A protein surface that mixes oily side chains with charged ones poses a problem of balance. Covering the oily parts releases water favorably, but covering a charge or a backbone amide is costly unless the binder supplies a new partner. The target here, aminoalkylphosphonic acid N-acetyltransferase, has such a surface.

The target sequence is: MLRLCEPTDGLNIWQINCEDLGYEVPLDLCESQLKKVLKNPEHCIFVYECDGQVVGYIHAQRYDVTYANPLVNVLGLAVKKAYRRNGIGGLLLLMVEDWAREIGAEGIRLNSGARRTAAHAFYEAWGYTCRKEQRNYFKSLID

The starting design, a minibinder of 77 residues, is: SEEDEEGEEEEEADSEDFYDLVFQLMFETVEAYIREREFEAAQALLRTLRRRRDRMNEDDRQELQALDDQLREARRQ

Modelled complex:
Amino acid sequence: MLRLCEPTDGLNIWQINCEDLGYEVPLDLCESQLKKVLKNPEHCIFVYECDGQVVGYIHAQRYDVTYANPLVNVLGLAVKKAYRRNGIGGLLLLMVEDWAREIGAEGIRLNSGARRTAAHAFYEAWGYTCRKEQRNYFKSLID
Amino acid sequence: SEEDEEGEEEEEADSEDFYDLVFQLMFETVEAYIREREFEAAQALLRTLRRRRDRMNEDDRQELQALDDQLREARRQ
Repeated sequence: MLRLCEPTDGLNIWQINCEDLGYEVPLDLCESQLKKVLKNPEHCIFVYECDGQVVGYIHAQRYDVTYANPLVNVLGLAVKKAYRRNGIGGLLLLMVEDWAREIGAEGIRLNSGARRTAAHAFYEAWGYTCRKEQRNYFKSLID
Repeated sequence: SEEDEEGEEEEEADSEDFYDLVFQLMFETVEAYIREREFEAAQALLRTLRRRRDRMNEDDRQELQALDDQLREARRQ
């Protein structure tokens, strides 16, 4: 069943983040961040529920810059391995596209890791075009 | 090399097979919503499907119409 994410989905989201996306963080960090994100109207999370559990989700946000009309950025899209190739990822992506239209965005942009060739094929199959490559820079501000 | 910290992806498939799979999943989901009398959710998903009619074959378009009819009938009861 397709629905909006709820704060009580934190355990399932955390499991997907750990097991399918490779982000090993504490559960209470995931739950805290989820509650914050769900209260922010600039963010949107759709989930697909199957067999009483969340088996996939997509997380998107408004993307406003001073040199383009409004867009939506996809922050994450994941489907549990056992549930892949059933159309769930595509369904979740369509829901974000419709949400983007509803809020007046002119398009969707996202980053996908250079090695994620299956993800690249997926987005291209859904009409996305690779427009550029970027470097990801990080600096810690914690001493 | 960099690691992508955004999004896990679907497995690859050719584009027509992928759309057919998604439409089939959406049709099943609408049917479930109607059975559970979640009519606003059914209607919202049908709107999503209608926006993609140009990606549908004739059988999918007939199924979409049948689901529209099924929703209207269920609301009368």

All structures and binding effects described here are computed rather than measured, so however reasonable they seem, they remain predictions. Each mutant is compared with the baseline, the best design up to that point. Initially this is the starting design, whose acidic N-terminal loop and helices have no reliable placement on the target.

The first mutant carries S1D, D4S and E6Y, and is expected to make little difference. All three replacements lie in the binder's loop, and its position remains uncertain.

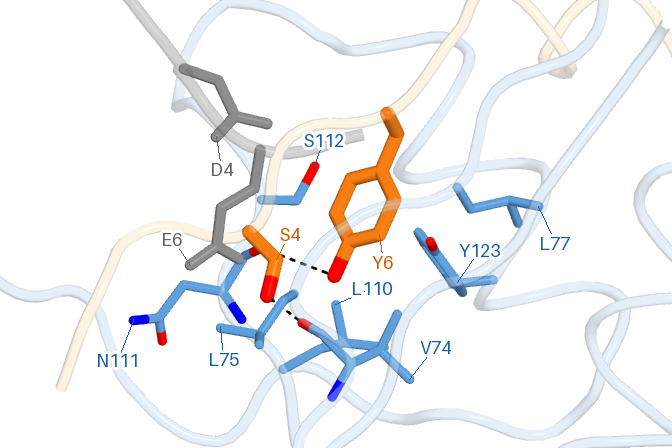
D4S and E6Y are shown with target V74, L75 and N111, with old side chains gray, new ones orange and target residues blue. Only one of the repeated predictions is pictured each time, with dashes for its possible hydrogen bonds; the text goes by what most predictions agree on, which may be fewer bonds.

E2F, E6Q and Y33D together are expected neither to help nor to hurt. The loop loses acidic groups and helix 1 gains one, but no defined binding mode emerges.

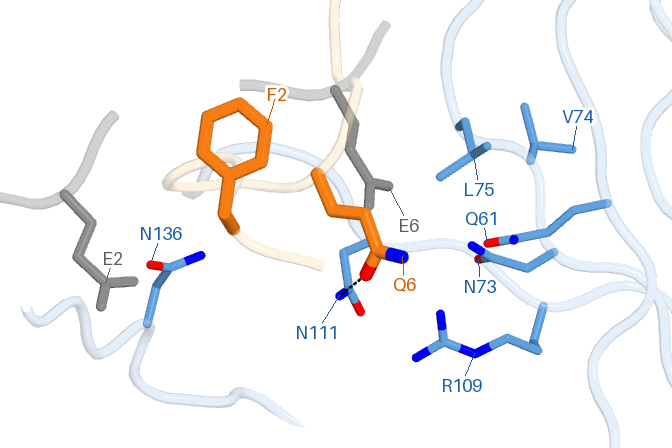
E6Q and E2F are shown with target N73, N111 and N136.

With E3D, D4T and E9D, predicted binding stays about level. Binder D3 now hydrogen bonds to target N136, T4 to the backbone of target V74 and N111, and D9 grazes target R84. Why these contacts bring no gain is unclear, and the mutant is set aside.

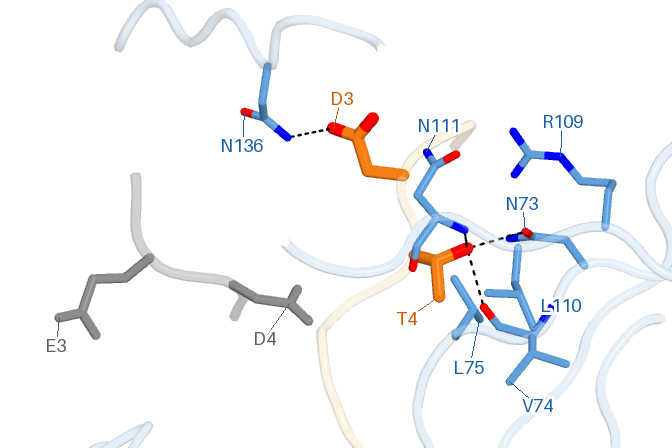
D4T and E3D are shown with target V74, N111 and N136.

No real change is expected from S1G, E2L and L21A. Altering the loop's tip while trimming a leucine in helix 1 leaves the binder unplaced.

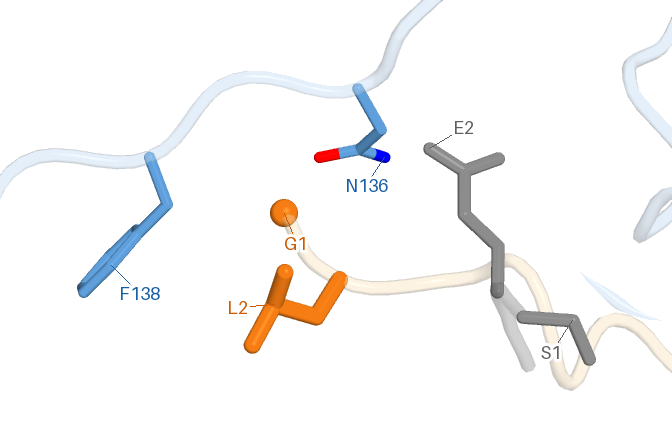
E2L and S1G are shown with target N136 and F138.

The pair E6A and T29S is expected to help. The binder takes up a defined position, with loop residue A6 hydrogen bonded to target N111, backbone to backbone, and S29 in helix 1 bonded to the backbone of target L2. Losing a charge may ease the loop's approach, or serine may fit where branched threonine does not, but the effects cannot be separated. Both replacements enter the baseline.

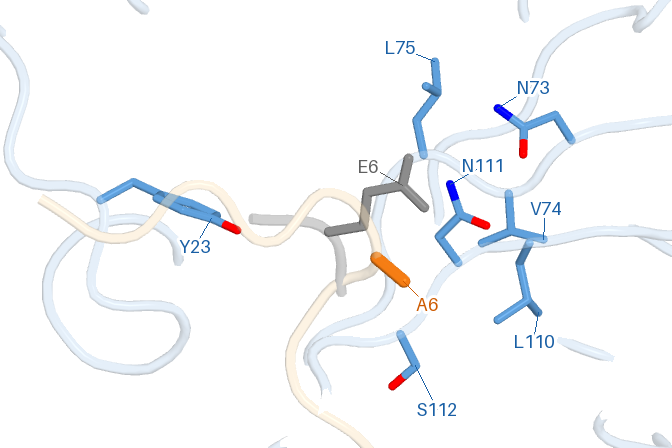
E6A is shown with target V74, L75 and N111.

Adding E10Q, S15F and Y19I is expected to hurt. In the baseline, binder E10 rests against target R84, S15 brushes target A125, and Y19 lies against target W126. The mutant has no dependable placement, perhaps because it gives up both an acid beside arginine and an aromatic pairing.

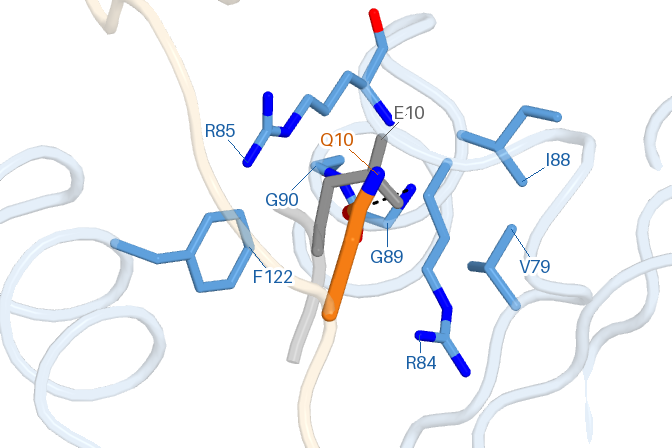
E10Q is shown with target R84, R85 and F122.

The combination G7E, E10K and E36I is also expected to hurt. Binder E7 forms a salt bridge with target R116, which glycine only grazed, but K10 loses the contact with target R84, plausibly through repulsion. Binder position 36 stays at the fringe of target M1. A new salt bridge thus does not guarantee a net gain.

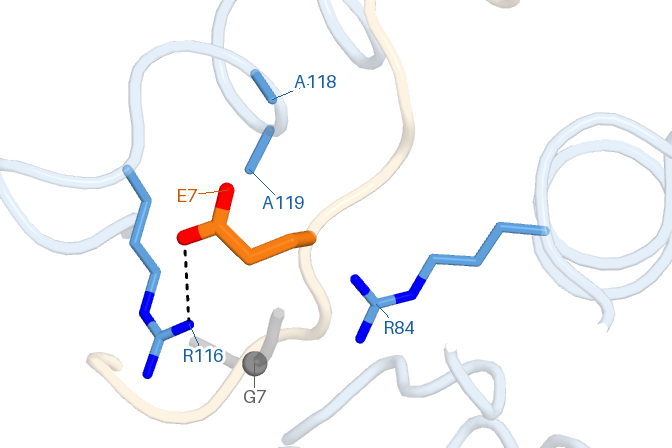
G7E is shown with target R84 and R116.

A13I, V22F and T48R are expected to hurt badly. Binder A13 had only marginal contacts, but V22 in helix 1 nestled against target G87, G90, L91 and W126, and T48 in helix 2 hydrogen bonded to target D98. The defined binding mode is lost. Glycines let helices approach closely, so phenylalanine may be too large here, although it is not tested alone.

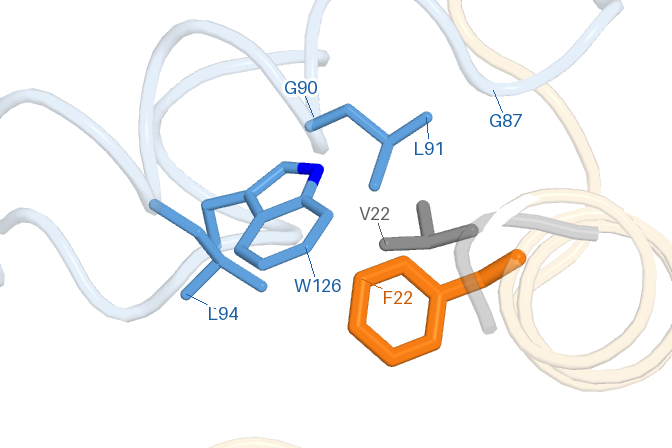
V22F is shown with target G87, G90, L91 and W126.

For E3D with E11G, the expected effect is about neutral. Binder D3 makes only glancing contacts, while position 11 exchanges packing against target R84 for a backbone hydrogen bond to target R85. Binder G7 also gains a backbone bond with target L77. Gains and losses may cancel, and the baseline stands.

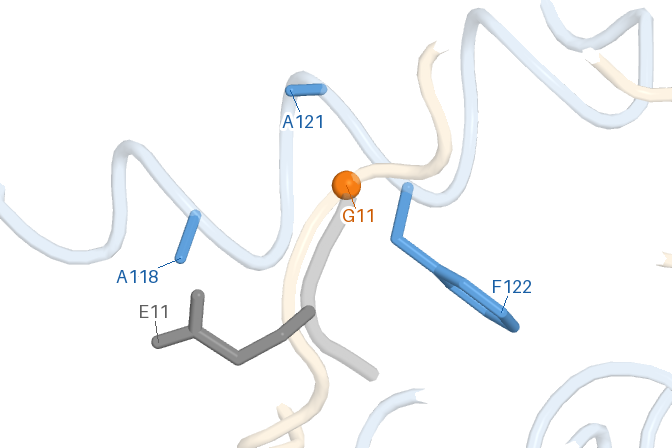
E11G is shown with target A118, A121 and F122.

The mutant bearing E2K, S29W and E36D is expected to hurt binding severely. Binder E2 and E36 were peripheral, whereas S29 bonded to the backbone of target L2. Tryptophan lacks serine's hydroxyl and needs far more room, making it the likeliest reason the binder can no longer be placed.

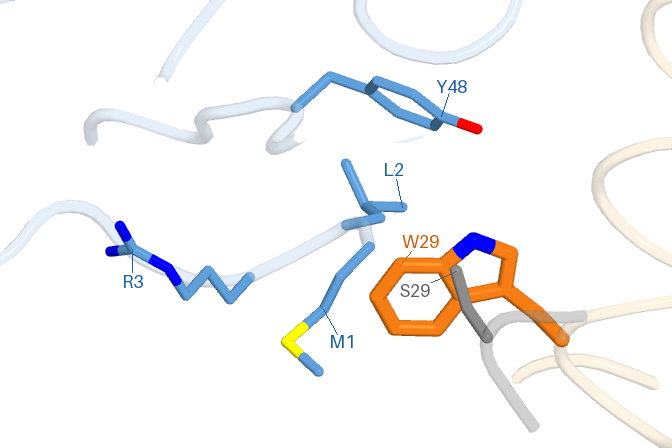
S29W is shown with target M1, L2 and Y48.

E10A, V22M and L45Q are likewise expected to hurt a great deal, and leave the binder's position unresolved. Alanine removes the acid beside target R84, methionine lengthens the side chain facing target G87 and G90, and glutamine puts a polar amide where leucine in helix 2 met target L2 and M95. Any of these could contribute.

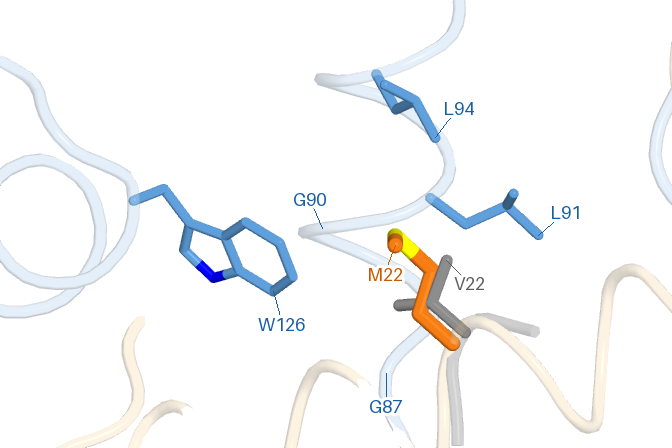
V22M is shown with target G87, G90 and L91.

Introducing D4R, L21V and R52K is expected to hurt. Previously, the backbone of binder D4 bonded to target Y23, binder L21 touched target N86, and R52 formed salt bridges with target E97 and D98. No reliable arrangement survives. Even the conservative replacements may matter, since valine and lysine both have less reach than their predecessors.

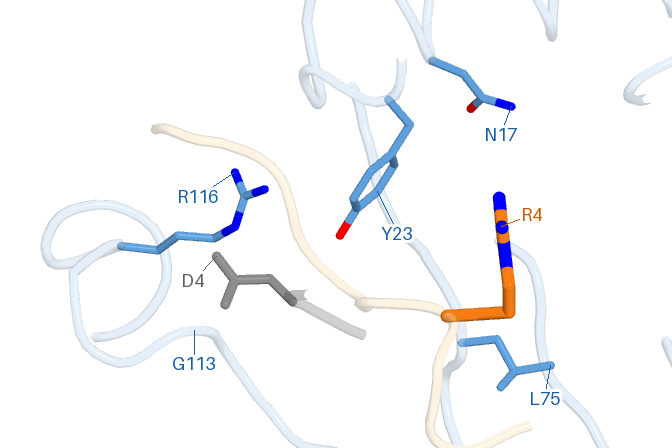
D4R is shown with target Y23, L75 and R116.

Together, E8T, F18R and L45I are expected to help. Binder T8 keeps its backbone hydrogen bond with target L77, adds one with A119, and packs against target L77 and A78. Binder R18 retains contact with target W126 and bonds to the backbone of target A125, as a phenylalanine side chain cannot. Binder I45 still meets target L2 but leaves M95.

Elsewhere, binder E5 and E11 gain salt bridges to target R116 and R85, while binder R52 loses its bridge to target E97. Better anchoring of the loop may explain the gain, and all three replacements join the baseline.

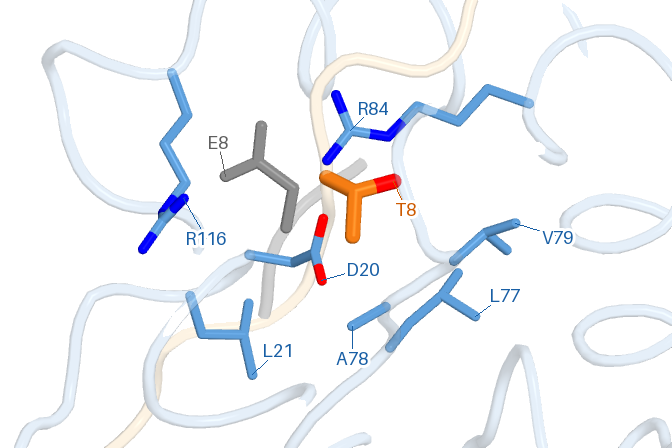
E8T is shown with target L77, A78 and V79.

D4R, G7F and S29Y are expected to hurt greatly. Binder D4 had only light contacts, but G7 and S29 hydrogen bonded to the backbone of target L77 and L2, respectively. Aromatic rings may crowd these close approaches, which would account for the loss of a defined position.

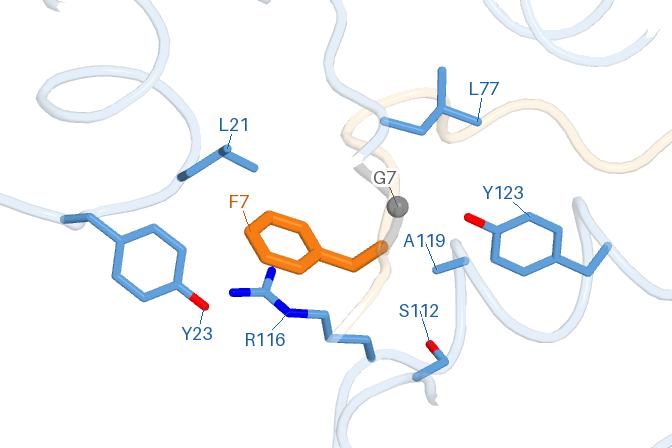
G7F is shown with target L77, A119 and Y123.

The set G7A, A32G and R52K is expected to hurt. Binder A7 preserves the backbone bond with target L77, but G32 scarcely reaches target M1, which alanine packed against, and K52 loses the salt bridge to target D98. Lysine may be a poor substitute for arginine's broad guanidinium group. Binder E11 also loses its bridge to target R85.

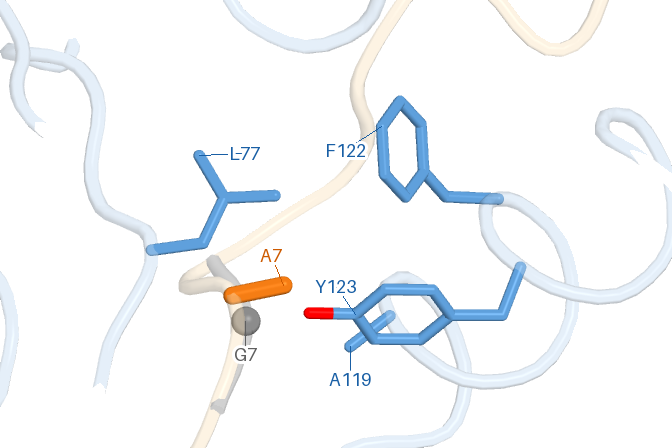
G7A is shown with target L77, A119 and F122.

Pairing G7W with R18I is expected to hurt as well. Binder W7 packs against target L77, A118, A119 and F122 but forfeits glycine's backbone bond, while I18 keeps target W126 and loses the bond to A125. Binder E5 loses its salt bridge and A6 its backbone bond. The added packing apparently fails to repay these polar losses.

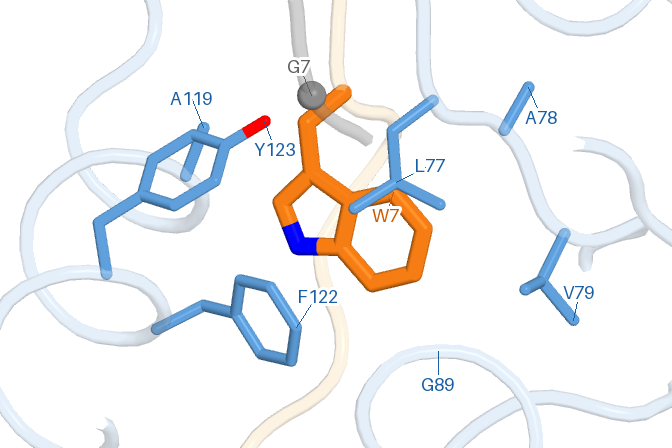
G7W is shown with target L77, A119 and F122.

Making E5R, E9Y and E36I is expected to hurt. Charge reversal at binder position 5 removes a hydrogen bond to target Y23 and the salt bridge to R116, although binder D4 picks up both partners. Binder Y9 moves from target R84 to L77, and I36 has no lasting contact. The rearranged loop also loses hydrogen bonds at A6 and E10, which may add to the cost.

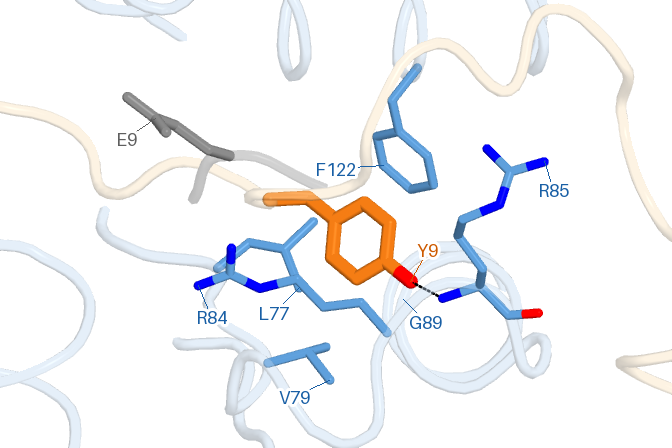
E9Y is shown with target L77, R84 and R85.

The replacements E3D, Y33H and E36R are expected to help. Binder D3 forms a salt bridge with target R116, where glutamate merely brushed target Y23. Binder H33 preserves tyrosine's contacts with target M1 and the L2 backbone, and R36 packs against M1, which glutamate only skimmed.

The binder also shifts, so that its R47 bridges to target D98, while its E5 loses a salt bridge and its A6 and T8 lose backbone bonds. Because the earlier mutants containing E3D were neutral, the benefit may depend on context or on the helix 1 replacements. All three are kept.

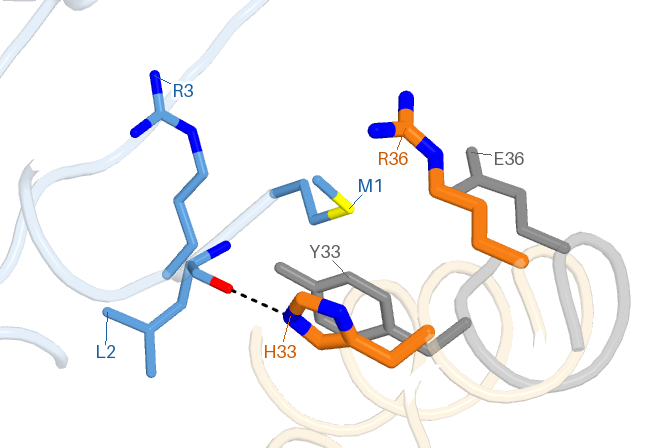
Y33H and E36R are shown with target M1, L2 and R3.

This mutant is the best design overall, and is predicted to bind far better than the start. It carries E3D, E6A, E8T, F18R, T29S, Y33H, E36R and L45I.

Its sequence is: SEDDEAGTEEEEADSEDRYDLVFQLMFESVEAHIRRREFEAAQAILRTLRRRRDRMNEDDRQELQALDDQLREARRQ

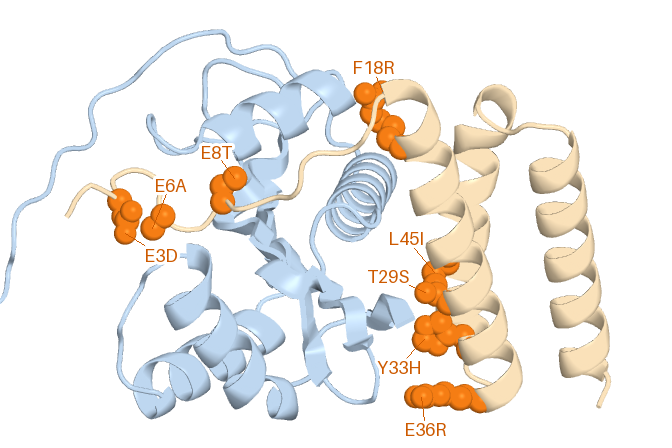
The final complex is shown with the target pale blue, the binder pale orange and side chains that differ from the start as orange spheres.

For this target, the predictions favor a compact hydrophobic center flanked by complementary charges. Binder V22, L25 and M26 cover the patch around target L91, while R18 and Y19 lie against target W126. A small hydroxyl side chain at binder position 29 and a hydrogen-bonding ring at 33 engage the backbone of target L2, with binder A32, R36 and I45 packing around the target's N-terminus. In helix 2, T48 and the arginines at 47, 51 and 52 suit the acidic cluster of target E97, D98 and E102. Loop acids at binder positions 2, 3, 9 and 12 pair with target R115, R116, R84 and R85, respectively.

The predictions disfavor larger side chains at binder positions 22 and 29 most strongly. They also weigh against replacing binder G7 or E10, and against arginine at 4 or lysine at 52. Each warning is an inference from mutants with several replacements, but together they favor keeping side chains small where the binder approaches the target's backbone, and offering opposite charges around the rim.